A leucine on an exposed helix of the target, ribosomal protein uL22 from Natranaerobius thermophilus, lay at the centre of the site covered by the starting nanobody.

Target: MEAKATARYVRISPRKAREVIDMIRGKNIEEALGILQLTPKGATKPIEKVVKSAQANAENNFEMNPDSLYISECYVDEGPTLKRFRPRAMGRATPINKKTSHLTVVVKEQKEG

Starting nanobody: QVQLQESGGGLVQAGGSLRLSCAASGNGDSIDHMGWYRQAPGKERELVAGILDTGFEVYADSVKGRFTISRDNAKNTVYLQMNSLKPEDTAVYYCAVVVYEEGVDYEDYYYWGQGTQVTVSS

This is the structural model for those sequences.
Amino acid sequence: MEAKATARYVRISPRKAREVIDMIRGKNIEEALGILQLTPKGATKPIEKVVKSAQANAENNFEMNPDSLYISECYVDEGPTLKRFRPRAMGRATPINKKTSHLTVVVKEQKEG
Amino acid sequence: QVQLQESGGGLVQAGGSLRLSCAASGNGDSIDHMGWYRQAPGKERELVAGILDTGFEVYADSVKGRFTISRDNAKNTVYLQMNSLKPEDTAVYYCAVVVYEEGVDYEDYYYWGQGTQVTVSS
């Protein structure tokens, strides 16, 4: 039995999000949150929110013990690219692409190893 | 404003031990988390060990069982006991403290020390 949370359309590139989310795969929830709270990267906050959401889903929807959860799976899917323009001198604008990501965290109750 | 003073680095043979210290001064009553990071030449800075305001300790997988972090809250000082050192542990070690403030970007939550060189010879 597992519980899952997904954050869609997060304004972080998939590469940068994967750098952080890969650090927490397989960790129990307390350790994963500690790693995130000690990691000075931009993707940390949205990933922490998804981890906490997955934990809450496990407790509320499946009556799992939140103290015994571990991250059984986590991944980043590429979201749509948002087109933006950066103003430049002389009335010009430079196009820029802002990548987005979908962040997924899956948790299970810890079973004996 | 938080100032950090690191000490304890140096040259040691493989299998040896070092103890790093980092004392925080200034507005130290607001420190949430403290930690040690390291950066080897040509590599990105990585978390080595940290200790949360709750006392929960976090370690990189590569140092578990060899390194021990501890914190003296009365002195706002964090220690890293490094045992069974390997040449792969050679790096500049940075102390950092996390101070949460509303309206501040996540990167500005971190105050960093100057770094102390740890060199492990084979």

All structures and outcomes here were computed, with binding predicted from a modelled interface rather than measured. Numbering is sequential along each chain, not by an antibody scheme.

That leucine, target Leu38, was surrounded by binder Leu47, Leu52, Val58 and Tyr110, while binder Tyr37 hydrogen-bonded to its backbone. Each variant of the binder was compared with its parent sequence, the best design up to that point.

F56G+Y59H changed two CDR2 residues: Phe56, which lay against target Glu30 and Glu31, and Tyr59, which grazed Glu31. Predicted affinity decreased sharply. No reliable binding pose emerged, perhaps because glycine removed the ring's packing surface, though either mutation could have contributed.

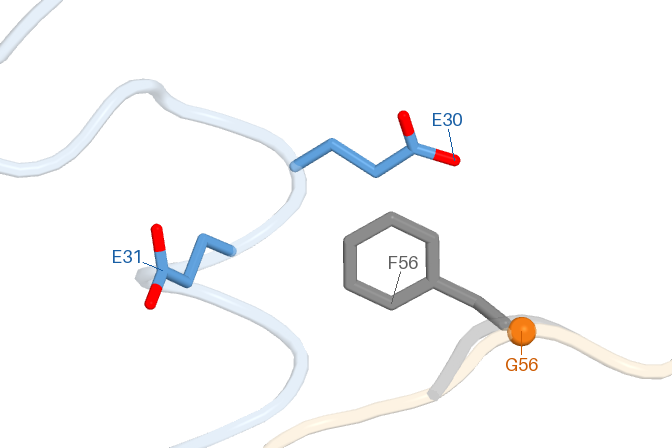
F56G overlaid on the parent pose by target Glu30 and Glu31, with the old side chain gray, the new orange and target residues blue. Throughout, dashed lines are the polar contacts of just the one model drawn; some don't hold up in repeat predictions, and the text doesn't count them.

In H33F+Y109W, the replaced residues were CDR1 His33, hydrogen-bonded to target Gln37, and CDR3 Tyr109, which just reached target Lys45. This was a far poorer predicted binder, with no settled placement. Phenylalanine's inability to form the histidine's hydrogen bond offered one possible explanation.

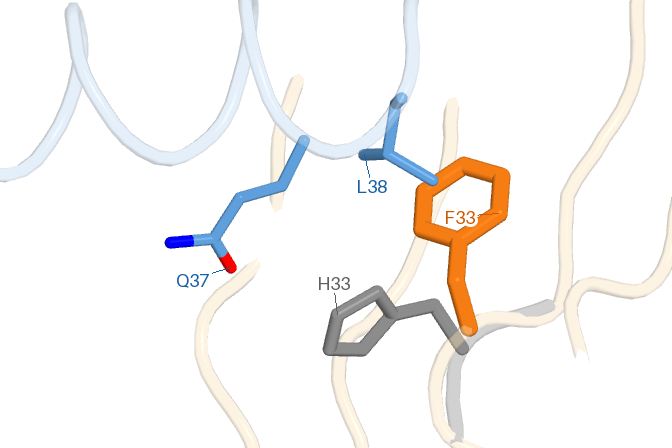
H33F on the parent pose, beside target Gln37 and Leu38.

Y110F removed the hydroxyl from CDR3 Tyr110, which bonded to the backbone of target Gln37 and Thr39 and rested on Leu38 and Pro40. The modelled interface improved. Phe110 covered target Leu38, Thr39 and Pro40, while binder Tyr106 left target Gly42 to hydrogen-bond with the backbone of Leu36, Gln37 and Thr39. The ring apparently sufficed for packing, with another tyrosine satisfying the polar groups. This variant became the parent sequence.

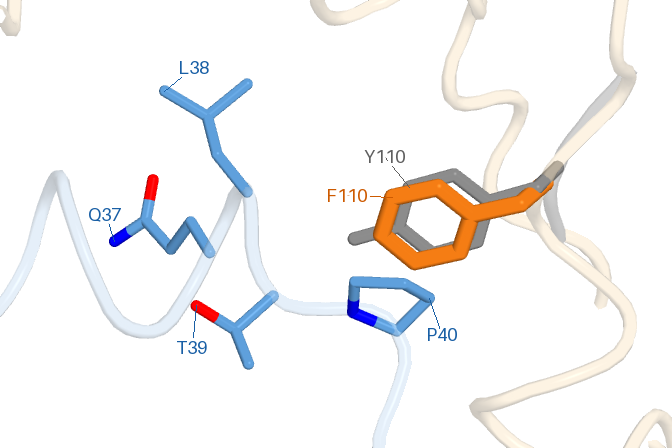
Y110F with target Gln37 through Pro40.

L52N put an amide in place of CDR2 Leu52, which sat against target Gly34 and Leu38. The mutation was predicted to be severely damaging, and the pose became uncertain. A helical glycine leaves a shallow surface that leucine probably covered better than a polar side chain could.

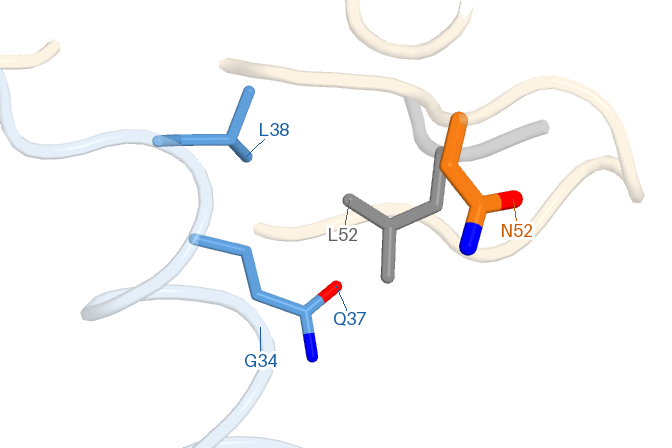
L52N on the parent pose, near target Gly34, Gln37 and Leu38.

Y59R+F110M altered Tyr59, at the fringe of target Glu31, and the Phe110 ring over target Leu38, Thr39 and Pro40. The modelled interface deteriorated greatly. Arg59 found no lasting partner, Met110 retained only target Pro40, and binder Tyr106 lost its bond to target Thr39. A flexible chain seemed a poor substitute for the flat ring, although its effect was not isolated.

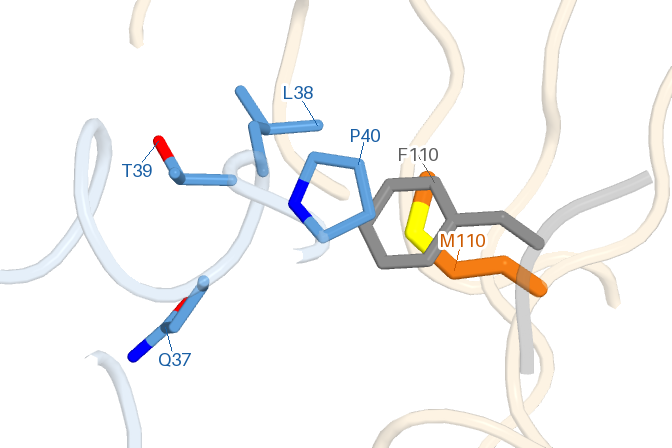
F110M with target Gln37 through Pro40.

F110G, made alone, removed the side chain from that same patch. A large decrease in predicted affinity followed, and the binder could not be placed reliably. This supported the inference that the ring's nonpolar packing mattered.

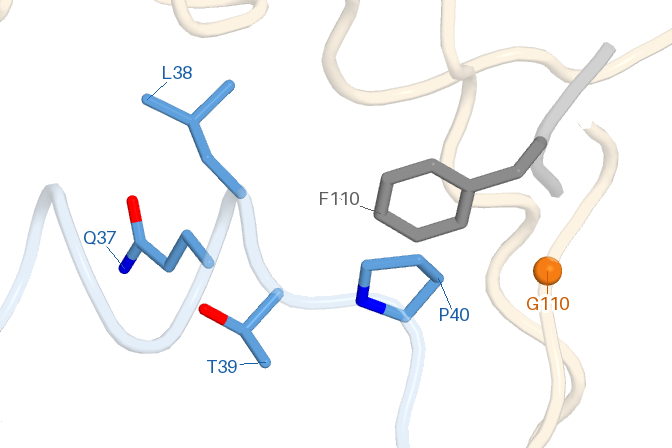
F110G with target Gln37 through Pro40.

M34V+L52W shortened CDR1 Met34, in marginal contact with target Leu38, and enlarged Leu52 over target Gly34 and Leu38. The variant was a much poorer predicted binder and lacked a convincing pose. Taken with the asparagine result, this suggested that position 52 needed moderate size as well as hydrophobicity, though Val34 may also have disturbed the nanobody's core.

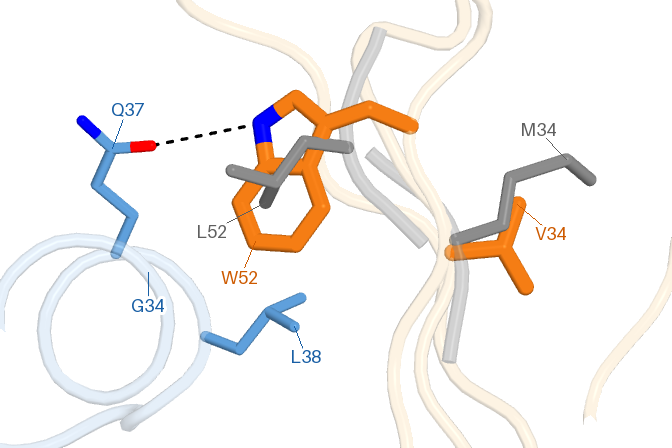
M34V+L52W near target Gly34, Gln37 and Leu38.

F56K+V58A replaced the ring beside target Glu30 and Glu31 and trimmed CDR2 Val58, which contacted target Gly34, Ile35 and Leu38. The pair was predicted to be highly damaging. No dependable complex formed, so any attraction between lysine and the glutamates presumably failed to repay the lost packing.

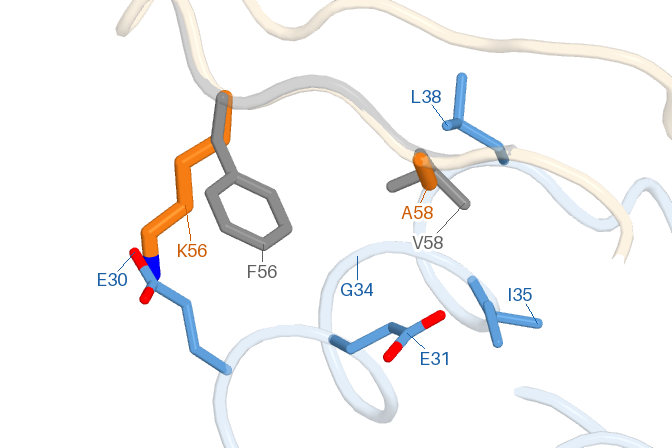
F56K+V58A on the parent pose, with target Glu30, Glu31, Gly34, Ile35 and Leu38.

I51L+Y100T involved CDR2 Ile51 and CDR3 Tyr100, which only brushed target Leu38 and Gln37, respectively. Predicted affinity decreased. Neither new residue held a contact, and although binder Tyr37 gained packing against target Leu38, binder Tyr106 lost its bonds to the target backbone. The cost may therefore have been indirect, through a shift in CDR3.

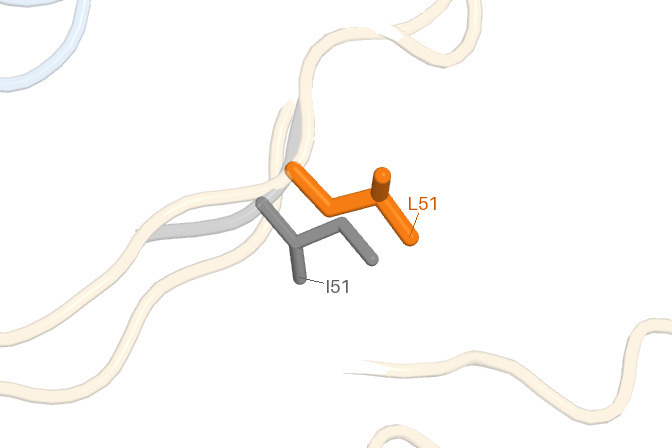
I51L, with no target residue close enough to draw.

F56K+V58G placed lysine by target Glu30 and Glu31 and removed the valine side chain from target Gly34, Ile35 and Leu38. The modelled interface deteriorated markedly, leaving no clear pose. Stripping nonpolar cover from the helix was a plausible cause, but neither mutation was tested alone.

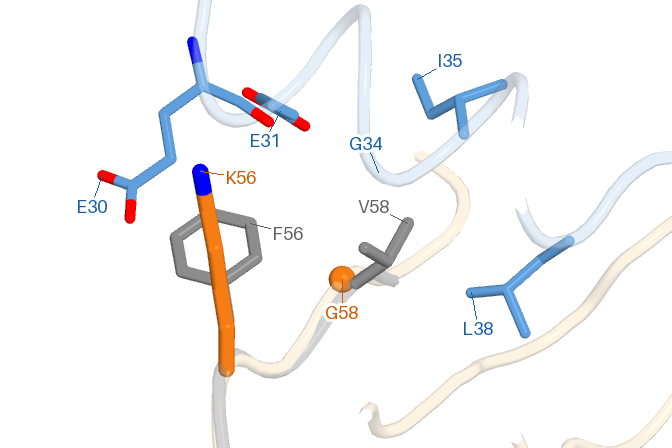
F56K+V58G on the parent pose, with target Glu30, Glu31, Gly34, Ile35 and Leu38.

F56W enlarged the aromatic ring lying across target Glu30 and Glu31. The result was a poorer predicted binder. Trp56 kept its packing on Glu30 but not Glu31, suggesting that phenylalanine better fitted the carbon stems of these glutamates.

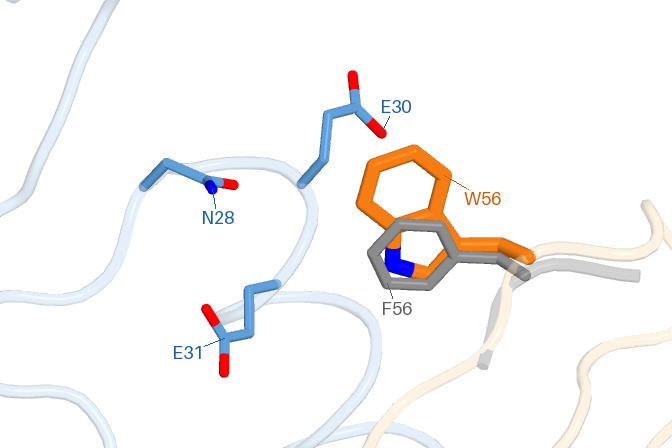
F56W with target Asn28, Glu30 and Glu31.

G50K+E107L changed CDR2 Gly50, scarcely in contact with target Leu38, and CDR3 Glu107, which leaned on target Lys41 and Gly42 and bonded to the latter's backbone. Predicted affinity decreased steeply, with no trustworthy pose. Lysine may have crowded the residues around target Leu38, while leucine could not reproduce the glutamate's polar contact.

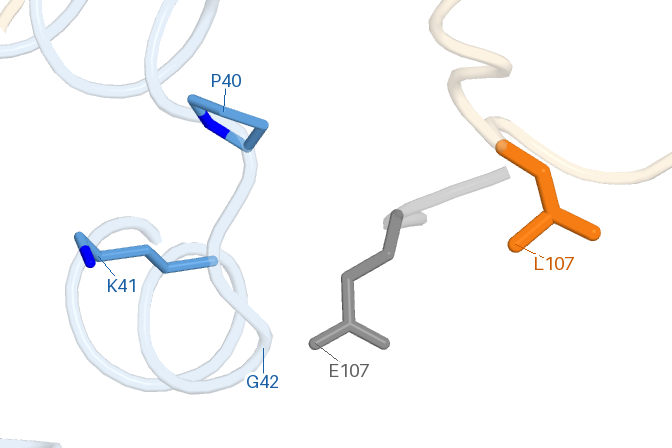
E107L on the parent pose, beside target Pro40, Lys41 and Gly42.

G50S+F56P added a small side chain near target Leu38 and exchanged the ring on target Glu30 and Glu31 for proline. This combination was predicted to be very damaging, and its placement was unresolved. Proline could have distorted CDR2, or even serine may have been too large at position 50.

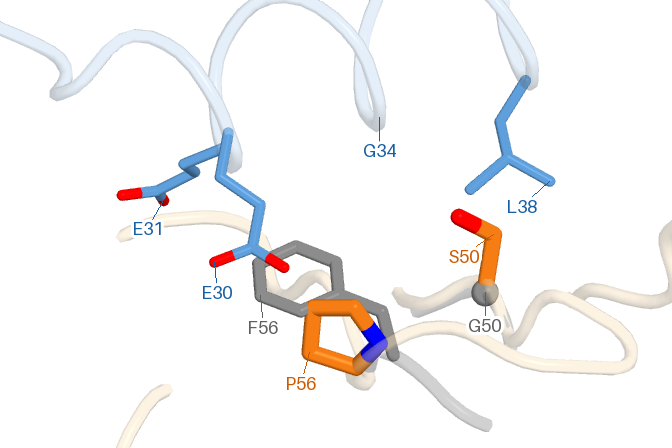
G50S+F56P on the parent pose, with target Glu30, Glu31, Gly34 and Leu38.

Y106N+E107P replaced Tyr106, which bonded to the backbone of target Leu36, Gln37 and Thr39 and lay against Thr39, Lys41 and Thr44, along with Glu107 at target Lys41 and Gly42. Predicted affinity increased. Asn106 made a backbone hydrogen bond to target Lys45, Pro107 had no stable contact, and binder Tyr100 settled against target Gln37 and Glu48, hydrogen-bonding to the latter. CDR3 appeared to have rearranged, perhaps helped by proline's restricted backbone. Both mutations were carried forward.

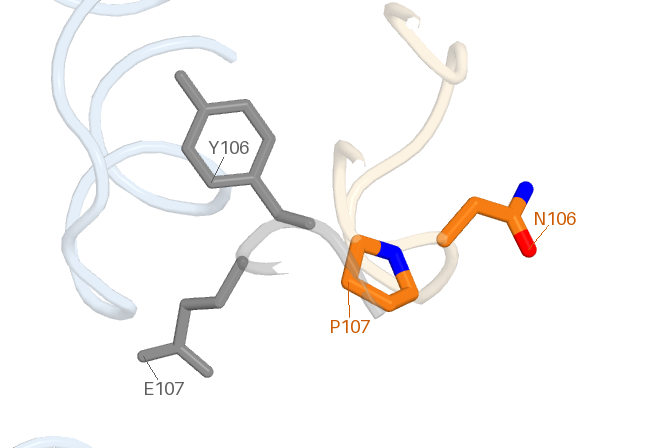
Y106N+E107P, with the old binder overlaid on the new pose and no target residue close enough to draw.

I31R+D108N changed CDR1 Ile31, which had no consistent target contact, and CDR3 Asp108, which lay against target Lys45 in a salt bridge. The pair was predicted to be advantageous and was retained. Asn108 hydrogen-bonded to target Lys45 and the Gln37 backbone, while binder His33 and Val58 gained packing on target Leu38 and Ile35, respectively. An amide can both donate and accept hydrogen bonds, which may have outweighed the lost charge. Arg31 held no contact that would explain a contribution.

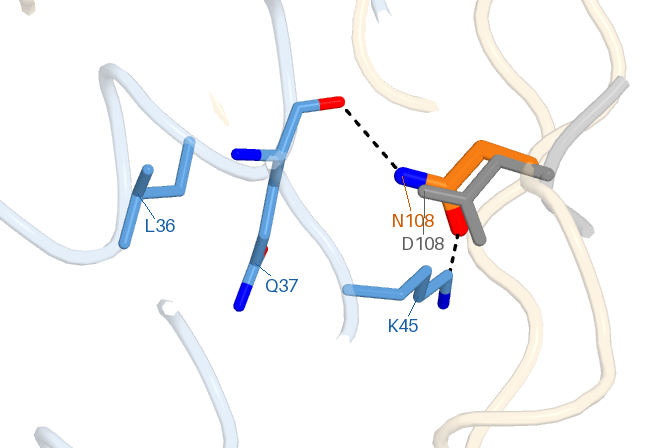
D108N with target Leu36, Gln37 and Lys45.

G50R+F110P introduced arginine at the edge of target Leu38 and replaced the ring over target Leu38, Thr39 and Pro40. The modelled interface deteriorated drastically, with no credible pose. Crowding and lost aromatic packing were both consistent with earlier variants.

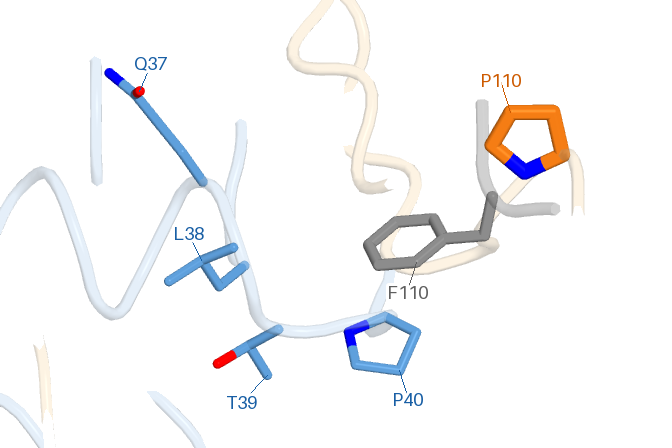
F110P on the parent pose, with target Gln37 through Pro40.

The best design overall carried I31R+Y106N+E107P+D108N+Y110F and was a far better predicted binder than the start, with a confidently modelled interface.

Final nanobody: QVQLQESGGGLVQAGGSLRLSCAASGNGDSRDHMGWYRQAPGKERELVAGILDTGFEVYADSVKGRFTISRDNAKNTVYLQMNSLKPEDTAVYYCAVVVYEEGVDNPNYFYWGQGTQVTVSS

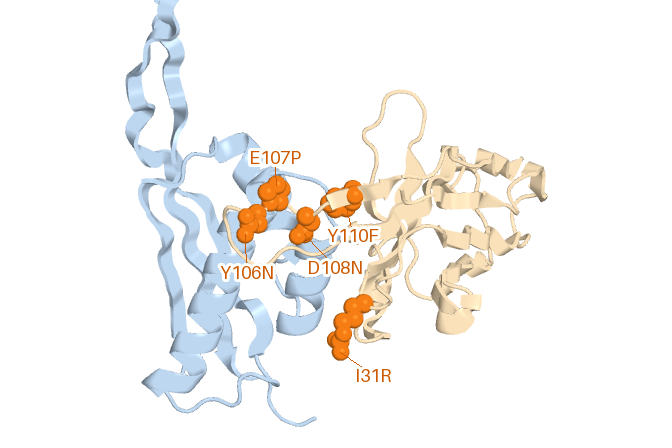
The final complex, with the target pale blue, the binder pale orange and side chains differing from the start as orange spheres.

For this target, the predictions favored a close-fitting hydrophobic rim around Leu38, supplied by binder Leu47, Leu52, Val58 and Phe110, with hydrogen bonds from binder His33 and Tyr37. Phenylalanine was the best residue tried at both 56 and 110. At the periphery, binder Glu44, Asp61, Lys64 and Glu102 formed salt bridges with target Lys41, Lys27, Glu31 and Lys52, respectively, though none of these positions was varied.

They also favored a CDR3 lying along the target helix from Lys45 to Lys52, with binder Tyr100 and Val104 providing packing, and Asn106 and Asn108 hydrogen-bonding on either side of Pro107. The clearest things to avoid were a polar residue such as asparagine at 52, a larger ring at 56 and loss of the ring at 110. Shrinking Val58 or adding a side chain at Gly50 also looked unfavorable, although that evidence came only from paired mutations.